# Editing a minibinder against a cyanobacterial DUF2808 protein

The target, a DUF2808 domain-containing protein from Cyanobacteriota: MRAYFAAAFAAASAATLCSTTLIAGLAPVQAQTCQFLAPVGGNGTTNIVLKTVGPGNPFGRPNWNTDFFVTQPYAIYKFFFTADSSVSATYPIQGYLKFTDGSNLQVINESFAPQMGTGRMWGPFPAIPGKTVSQLNFKIGASADQAATGFTYRISTMGCN

The starting 82-residue minibinder: MKITFLKNGVEFSYSKDSLPIIAKRLKAIAKKAGIDSDIDENMSLDELDKLAKEYSKAISKLSQEDQDIFNIGAFILMIKKQ

The two are predicted to dock like this:
């Protein structure tokens, strides 16, 4: 039954006899030779960033943002996150492709209540024709609960060709 | 390691007791890509980084699911070496 559905799936794709045409018309390649990216402000020993969500700062920038260098073009980008502590608050998480022209594209915009040892990978996010990515940005913080500081997490990002 | 594939990404969970299981799964994925590897939970951060670069091309020929599992597993092993 299962194998017949696979064969029927192939036969239902008489349009799949034109899958070769779909191959010619689709995005040509998922790039998968991958590299974890170096964090801005790191010491060069690891591409993993450990952070604790801090309070807002009306006189400066809060610690909610982490940037990662993109030092060569990649076809796709991925974001990696894991909770290093458990808290009872919900945190916003945002991710961006930052371009050399000063613009950016938000690719992650979610809220979550993380538990220790849980994580998420987001992506693949394709490069944008006509744009050059200079950095990836991860932003975690600005919980609606003013008491919700102290969540600890580990992040990295990845570019693949 | 527990993995759930979503439309825009992958959720996962692990415990420190599951690191040997994660390493065995990465070893199995590498073998599926034609690589007899020495991956284990005790590899140093430098060894993991070198392995990720070295294996990347072979892993890229596998299903997207296997590639994601491999990269997530590598991430988990790397965070435990900090």
């Amino acid at each position: 039954m299962r194998a017949y559905f696979a064969a029927a799936f192939a036969a239902a794709s008489a349009a799949t006899l034109c899958s070769t045409t779909l191959i010619a018309g689709l995005a040509p390649v998922q790039a998968q030779t991958c590299q974890f990216l170096a964090p801005v402000g790191g010491n060069g020993t690891t591409n993993i960033v450990l952070k604790t969500v801090g309070p807002g700062n009306p006189f400066g920038r809060p610690n909610w943002n982490t940037d990662f260098f993109v030092t060569q073009p990649y076809a796709i980008y991925k974001f990696f996150f894991t909770a290093d502590s458990s808290v009872s608050a919900t945190y916003p998480i945002q991710g961006y492709l930052k371009f050399t022209d000063g613009s950016n594209l938000q690719v992650i915009n979610e809220s979550f209540a993380p538990q220790m040892g849980t994580g998420r990978m987001w992506g693949p996010f394709p490069a944008i024709p006509g744009k050059t990515v200079s950095q990836l940005n991860f932003k975690i913080g600005a919980s609606a609960d003013q008491a919700a500081t102290g969540f600890t997490y580990r992040i990295s990002t990845m570019g693949c060709n | 390691m527990k993995i759930t594939f979503l439309k825009n990404g992958v959720e996962f969970s692990y415990s420190k007791d599951s690191l040997p299981i994660i390493a065995k799964r990465l070893k199995a994925i590498a073998k599926k890509a034609g690589i007899d590897s020495d991956i284990d939970e005790n590899m140093s951060l430098d060894e993991l980084d070198k392995l990720a670069k070295e294996y990347s091309k072979a892993i890229s020929k596998l299903s997207q699911e296997d590639q994601d599992i491999f990269n997530i597993g590598a991430f988990i092993l790397m965070i435990k070496k900090q």

The site consists mostly of β-strands. The binder's second strand and adjoining loop pair with the target's backbone at Gly117, Gly119 and Met121. Its third helix covers a hydrophobic face around target Phe36, Ile48 and Phe80, while its second helix meets target Gln32 to Cys34. All structures and outcomes here are computed predictions, not measurements.

## The third helix

Trial 1 makes Met78→Gln, where the binder's methionine rests against target Phe36 and Ile48. Predicted affinity is essentially unchanged, and methionine stays. Glutamine only grazes those residues, suggesting that this packing contributes little.

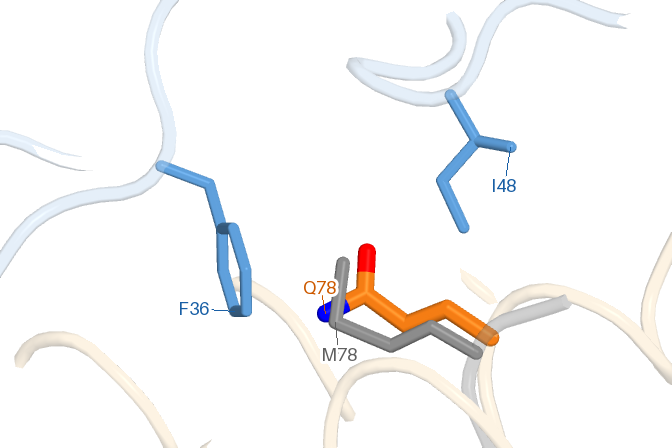
Met78→Gln beside target Phe36 and Ile48, with the old side chain gray, the new one orange and target residues blue. Each close-up shows one of several predicted models, with close polar atoms joined by dashes; the description keeps to bonds found in a majority of the models.

Binder Asn71 lies against target Phe80 and Met158, and trial 2 tests Asn71→Glu. The modelled interface is about as good as before, so the edit is set aside. Glutamate adds a salt bridge to target Lys78, perhaps offset by the cost of placing charge beside hydrophobic groups.

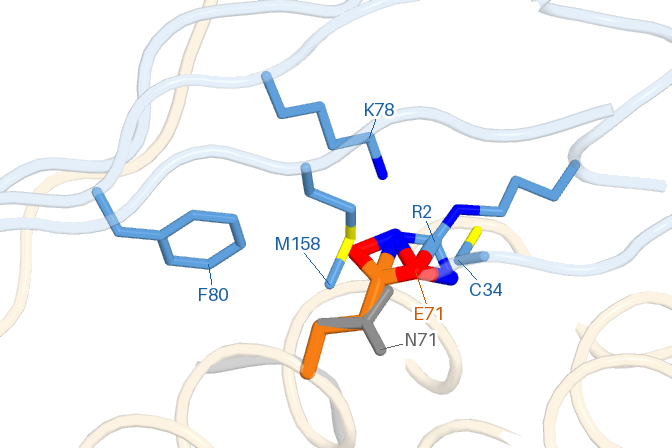
Asn71→Glu near target Lys78, Phe80 and Met158, with the old binder overlaid on the new pose.

Trial 3 replaces the same asparagine through Asn71→His. This design is predicted to bind more tightly and becomes the running best. Histidine keeps the packing, reaches target Cys34 and hydrogen-bonds to target Lys78, while binder Ala74 meets target Phe36. A flat ring with polar nitrogens plausibly suits this mixed surface.

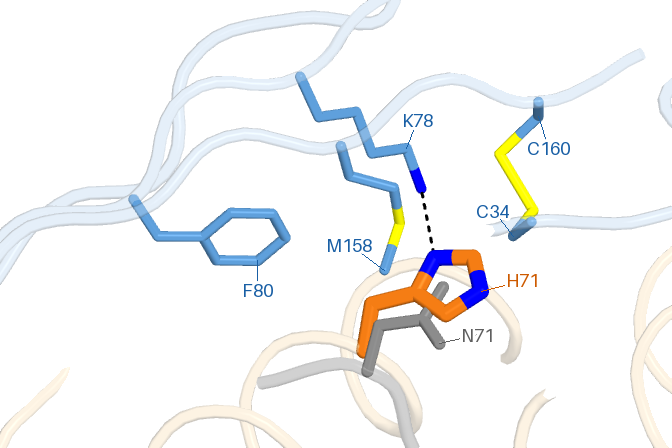
Asn71→His among target Cys34, Lys78, Phe80 and Met158.

## The strand edge and neighbouring helices

Trial 4 combines Tyr14→Asn and Asp68→Ala. The binder's loop tyrosine touches target Thr82 and Gly117; its third-helix aspartate forms a salt bridge with target Lys78 and touches Met121. Predicted affinity is lower, and both edits are dropped. Asparagine keeps only the backbone hydrogen bond to Gly117, and alanine keeps only the Met121 contact. Either loss could be responsible.

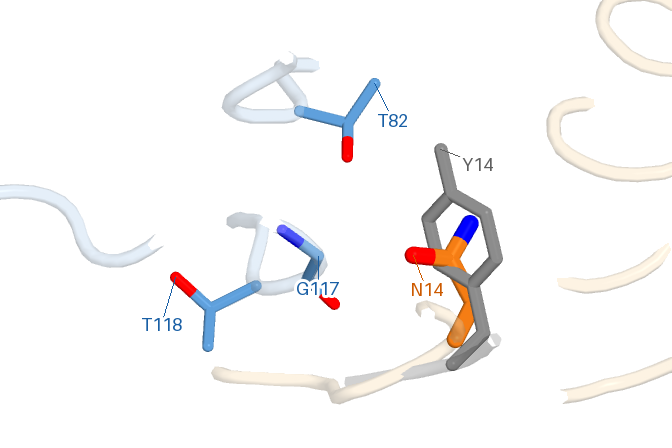
Tyr14→Asn beside target Thr82, Gly117 and Thr118.

In trial 5, Leu6→Phe changes a first-strand residue that skims target Arg120, and His71→Glu replaces the ring beside target Cys34 and Lys78. The modelled interface deteriorates, so the running best stands. Phenylalanine now leans on Arg120; glutamate pairs with Lys78 but loses Cys34. Since glutamate only matches asparagine in trial 2, losing histidine is the likely cost.

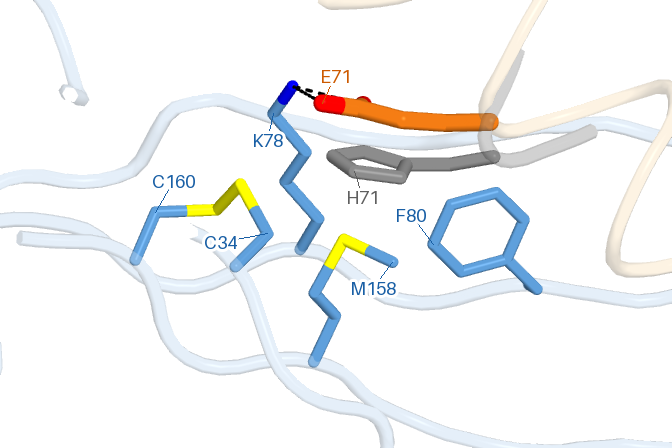
His71→Glu among target Cys34, Lys78, Phe80 and Met158.

On the binder's second helix, Ser56 touches target Thr33 and hydrogen-bonds to the backbone of target Cys34. Trial 6, Ser56→Asp, is predicted to be harmless but is not adopted. Aspartate preserves both contacts and adds packing against Cys34, apparently doing much the same job.

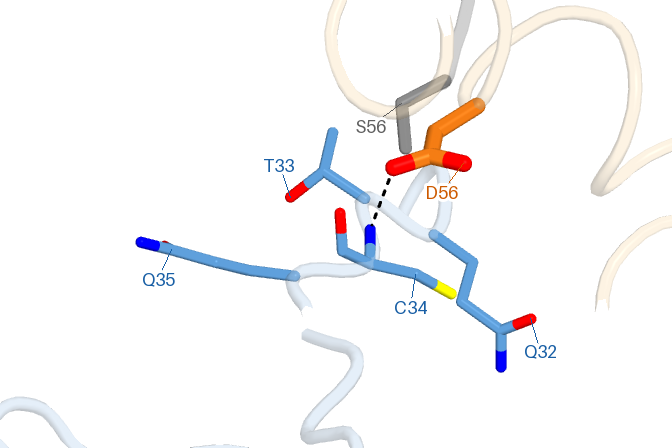
Ser56→Asp alongside target Gln32 to Gln35.

Trial 7 pairs Phe12→Tyr with Gln67→Ser. Binder Phe12, on the second strand, contacts target Thr82, Gly119 and Arg120, whereas the third helix's Gln67 hardly reaches target Lys78. Predicted affinity stays about level, and neither edit is kept. The binder docks differently, however, leaving the tyrosine without a consistent partner, so this does not show that the original site accepts tyrosine.

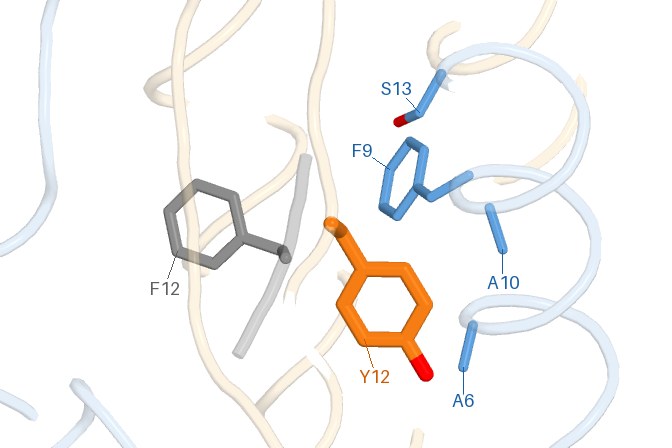
Phe12→Tyr with target Ala6, Phe9, Ala10 and Ser13, the old binder overlaid on the new pose.

Trial 8 applies Leu6→Ile, at the fringe of target Arg120, and His71→Glu, beside target Cys34 and Lys78. The design is predicted to bind far more weakly and is discarded. No reliable placement emerges, so contacts cannot explain the drop. Comparison with trial 5 hints that the first strand tolerates isoleucine less well than phenylalanine, at least alongside binder Glu71.

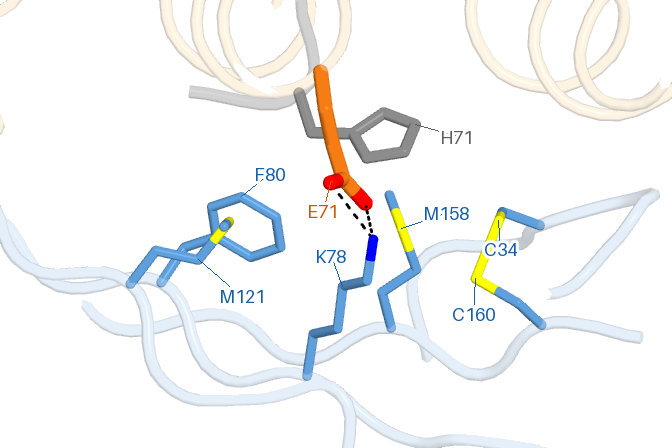
His71→Glu with target Cys34, Lys78, Phe80 and Met158.

## The hydrophobic face and its borders

Trial 9 makes Asp68→Gln, at the binder residue touching target Lys78 and Met121. The edit is predicted to be harmful, and aspartate remains. Neutral glutamine still meets Met121 but cannot form the salt bridge, which suggests that charge matters here.

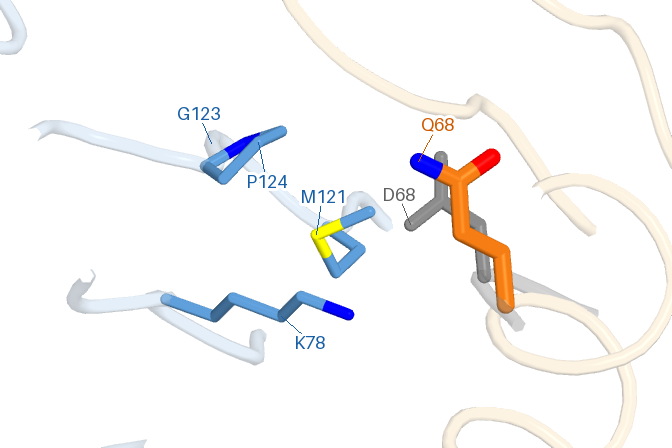
Asp68→Gln near target Lys78, Met121 and Pro124.

Trial 10 brings Phe75→Leu and Ile79→Glu to the third helix. The phenylalanine spans target Phe36, Ile48, Phe80 to Thr82, Ile155 and Ser156; the isoleucine meets target Thr82 and Arg154. The modelled interface holds roughly steady, and the running best is unchanged. Leucine retains only Phe36, Ile48 and Phe80, while glutamate adds Ile48 packing and a hydrogen bond to Thr82. A gain may be masking a loss, but neither edit is tested alone.

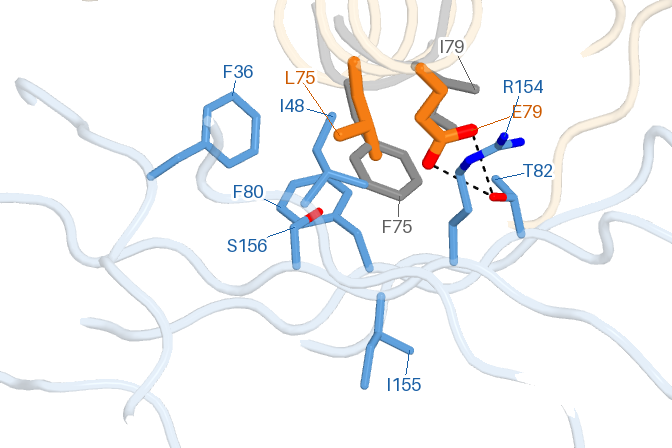
Phe75→Leu and Ile79→Glu against target Phe36, Ile48, Phe80, Thr82 and Arg154.

Trial 11 joins Lys57→Glu, at a second-helix residue whose backbone bonds to that of target Gln32, with His71→Glu next to target Cys34 and Lys78. Predicted affinity is lower, so neither carries forward. The binder shifts, losing the Gln32 bond and the ring's Cys34 contact. Removing histidine may be explanation enough.

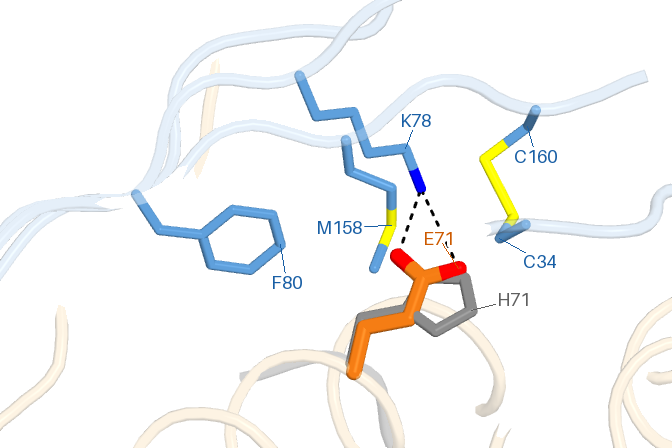
His71→Glu beside target Cys34, Lys78, Phe80 and Met158.

Trial 12 edits the second strand with Glu11→Phe and Phe12→His. The glutamate only brushes target Gly119 and Arg120, while binder Phe12 packs against both and holds a backbone bond to Gly119. The modelled interface deteriorates sharply, and the pair is dropped. The Gly119 bond passes from binder position 12 to 11, and the bond to target Met121 from 10 to 9. This one-residue slip in strand pairing probably does the damage.

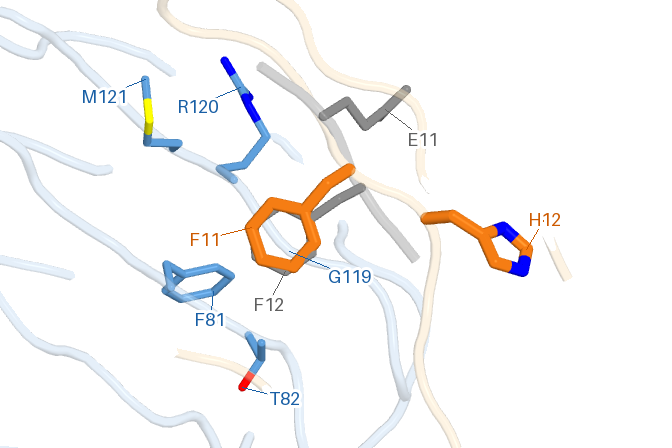
Glu11→Phe and Phe12→His near target Thr82, Gly119, Arg120 and Met121.

Trial 13, Asp68→Glu, lengthens the acid that contacts target Lys78 and Met121. The design is predicted to bind more weakly and is set aside. The salt bridge survives, but the Met121 packing does not, the reverse of what happens with alanine and glutamine. Aspartate seems to have both the charge and the length required.

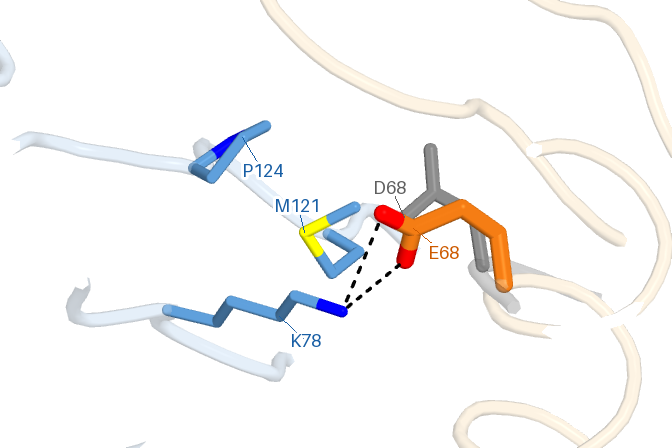
Asp68→Glu near target Lys78, Met121 and Pro124.

## In and around the second helix

Trial 14 makes Ile59→Val in the second helix and Ile69→Thr in the third. Neither isoleucine touches the target consistently. Together the edits are predicted to be helpful, and both enter the running best. The new residues make no lasting contact either, although binder Ser56 regains a hydrogen bond to the backbone of target Gln32. The helices may settle differently, but direct contacts do not explain the gain.

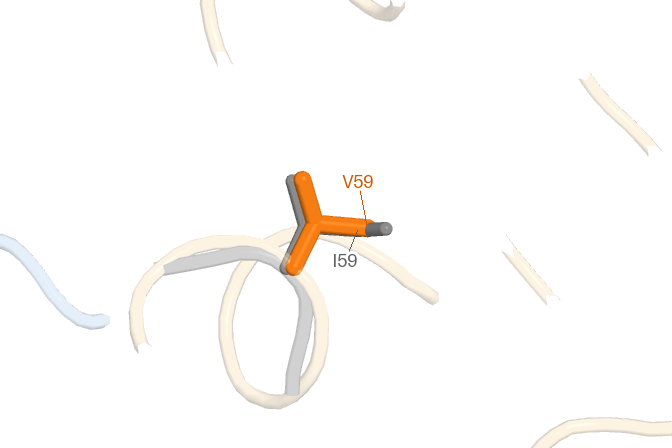
Ile59→Val, with no target residue close enough to draw.

Trial 15 tests Ala52→Val, where the second helix's alanine touches target Phe36. The modelled interface improves, and valine is kept. It reaches target Cys34 as well as Phe36, probably filling hydrophobic space well enough to outweigh losing binder Ser56's bond to target Gln32 and binder Ala74's contact with Phe36.

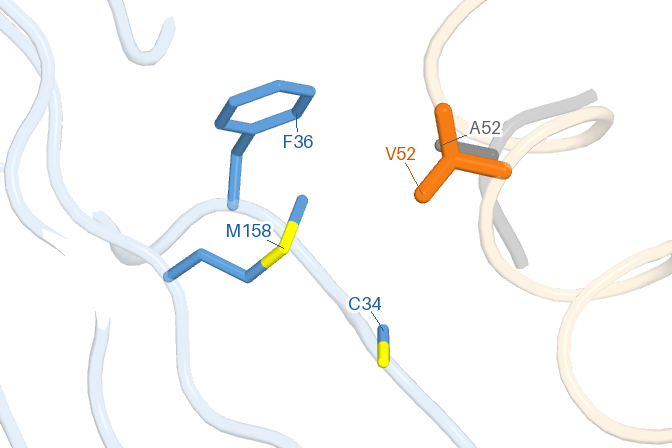
Ala52→Val against target Cys34, Phe36 and Met158.

## The whole interface

The best design overall carries Ala52→Val, Ile59→Val, Ile69→Thr and Asn71→His. Its interface is confidently modelled, and its predicted affinity is far higher than the starting design's.

Its sequence: MKITFLKNGVEFSYSKDSLPIIAKRLKAIAKKAGIDSDIDENMSLDELDKLVKEYSKAVSKLSQEDQDTFHIGAFILMIKKQ

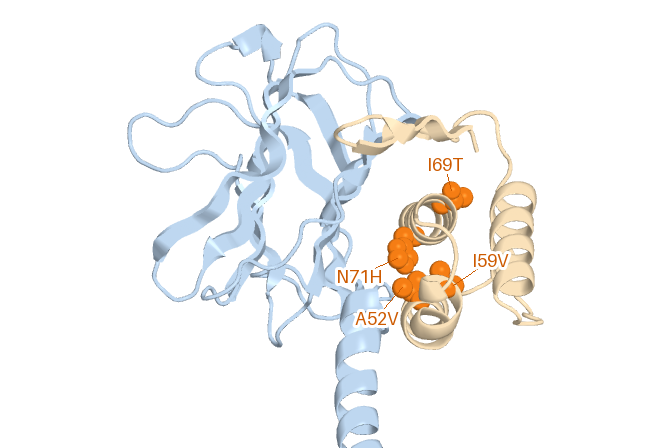
The final complex, with the target pale blue, the binder pale orange and side chains that differ from the start as orange spheres.

The predictions favor a binder whose Val10, Phe12 and Tyr14 pair in register with the target's strand, with both aromatic side chains against target Thr82. On the helices, they favor valine at 52 against target Cys34 and Phe36, histidine at 71 where the hydrophobic face meets target Lys78, and the short acid aspartate at 68. Binder Phe75 covers the face broadly, though leucine is tolerated alongside Glu79, and positions 56 and 78 accept the polar replacements tried. Away from the interface, binder Val59 and Thr69 are favored as a pair. The predictions argue against neutralizing or lengthening the binder's Asp68, trading its His71 for glutamate, and making strand edits that shift the backbone pairing.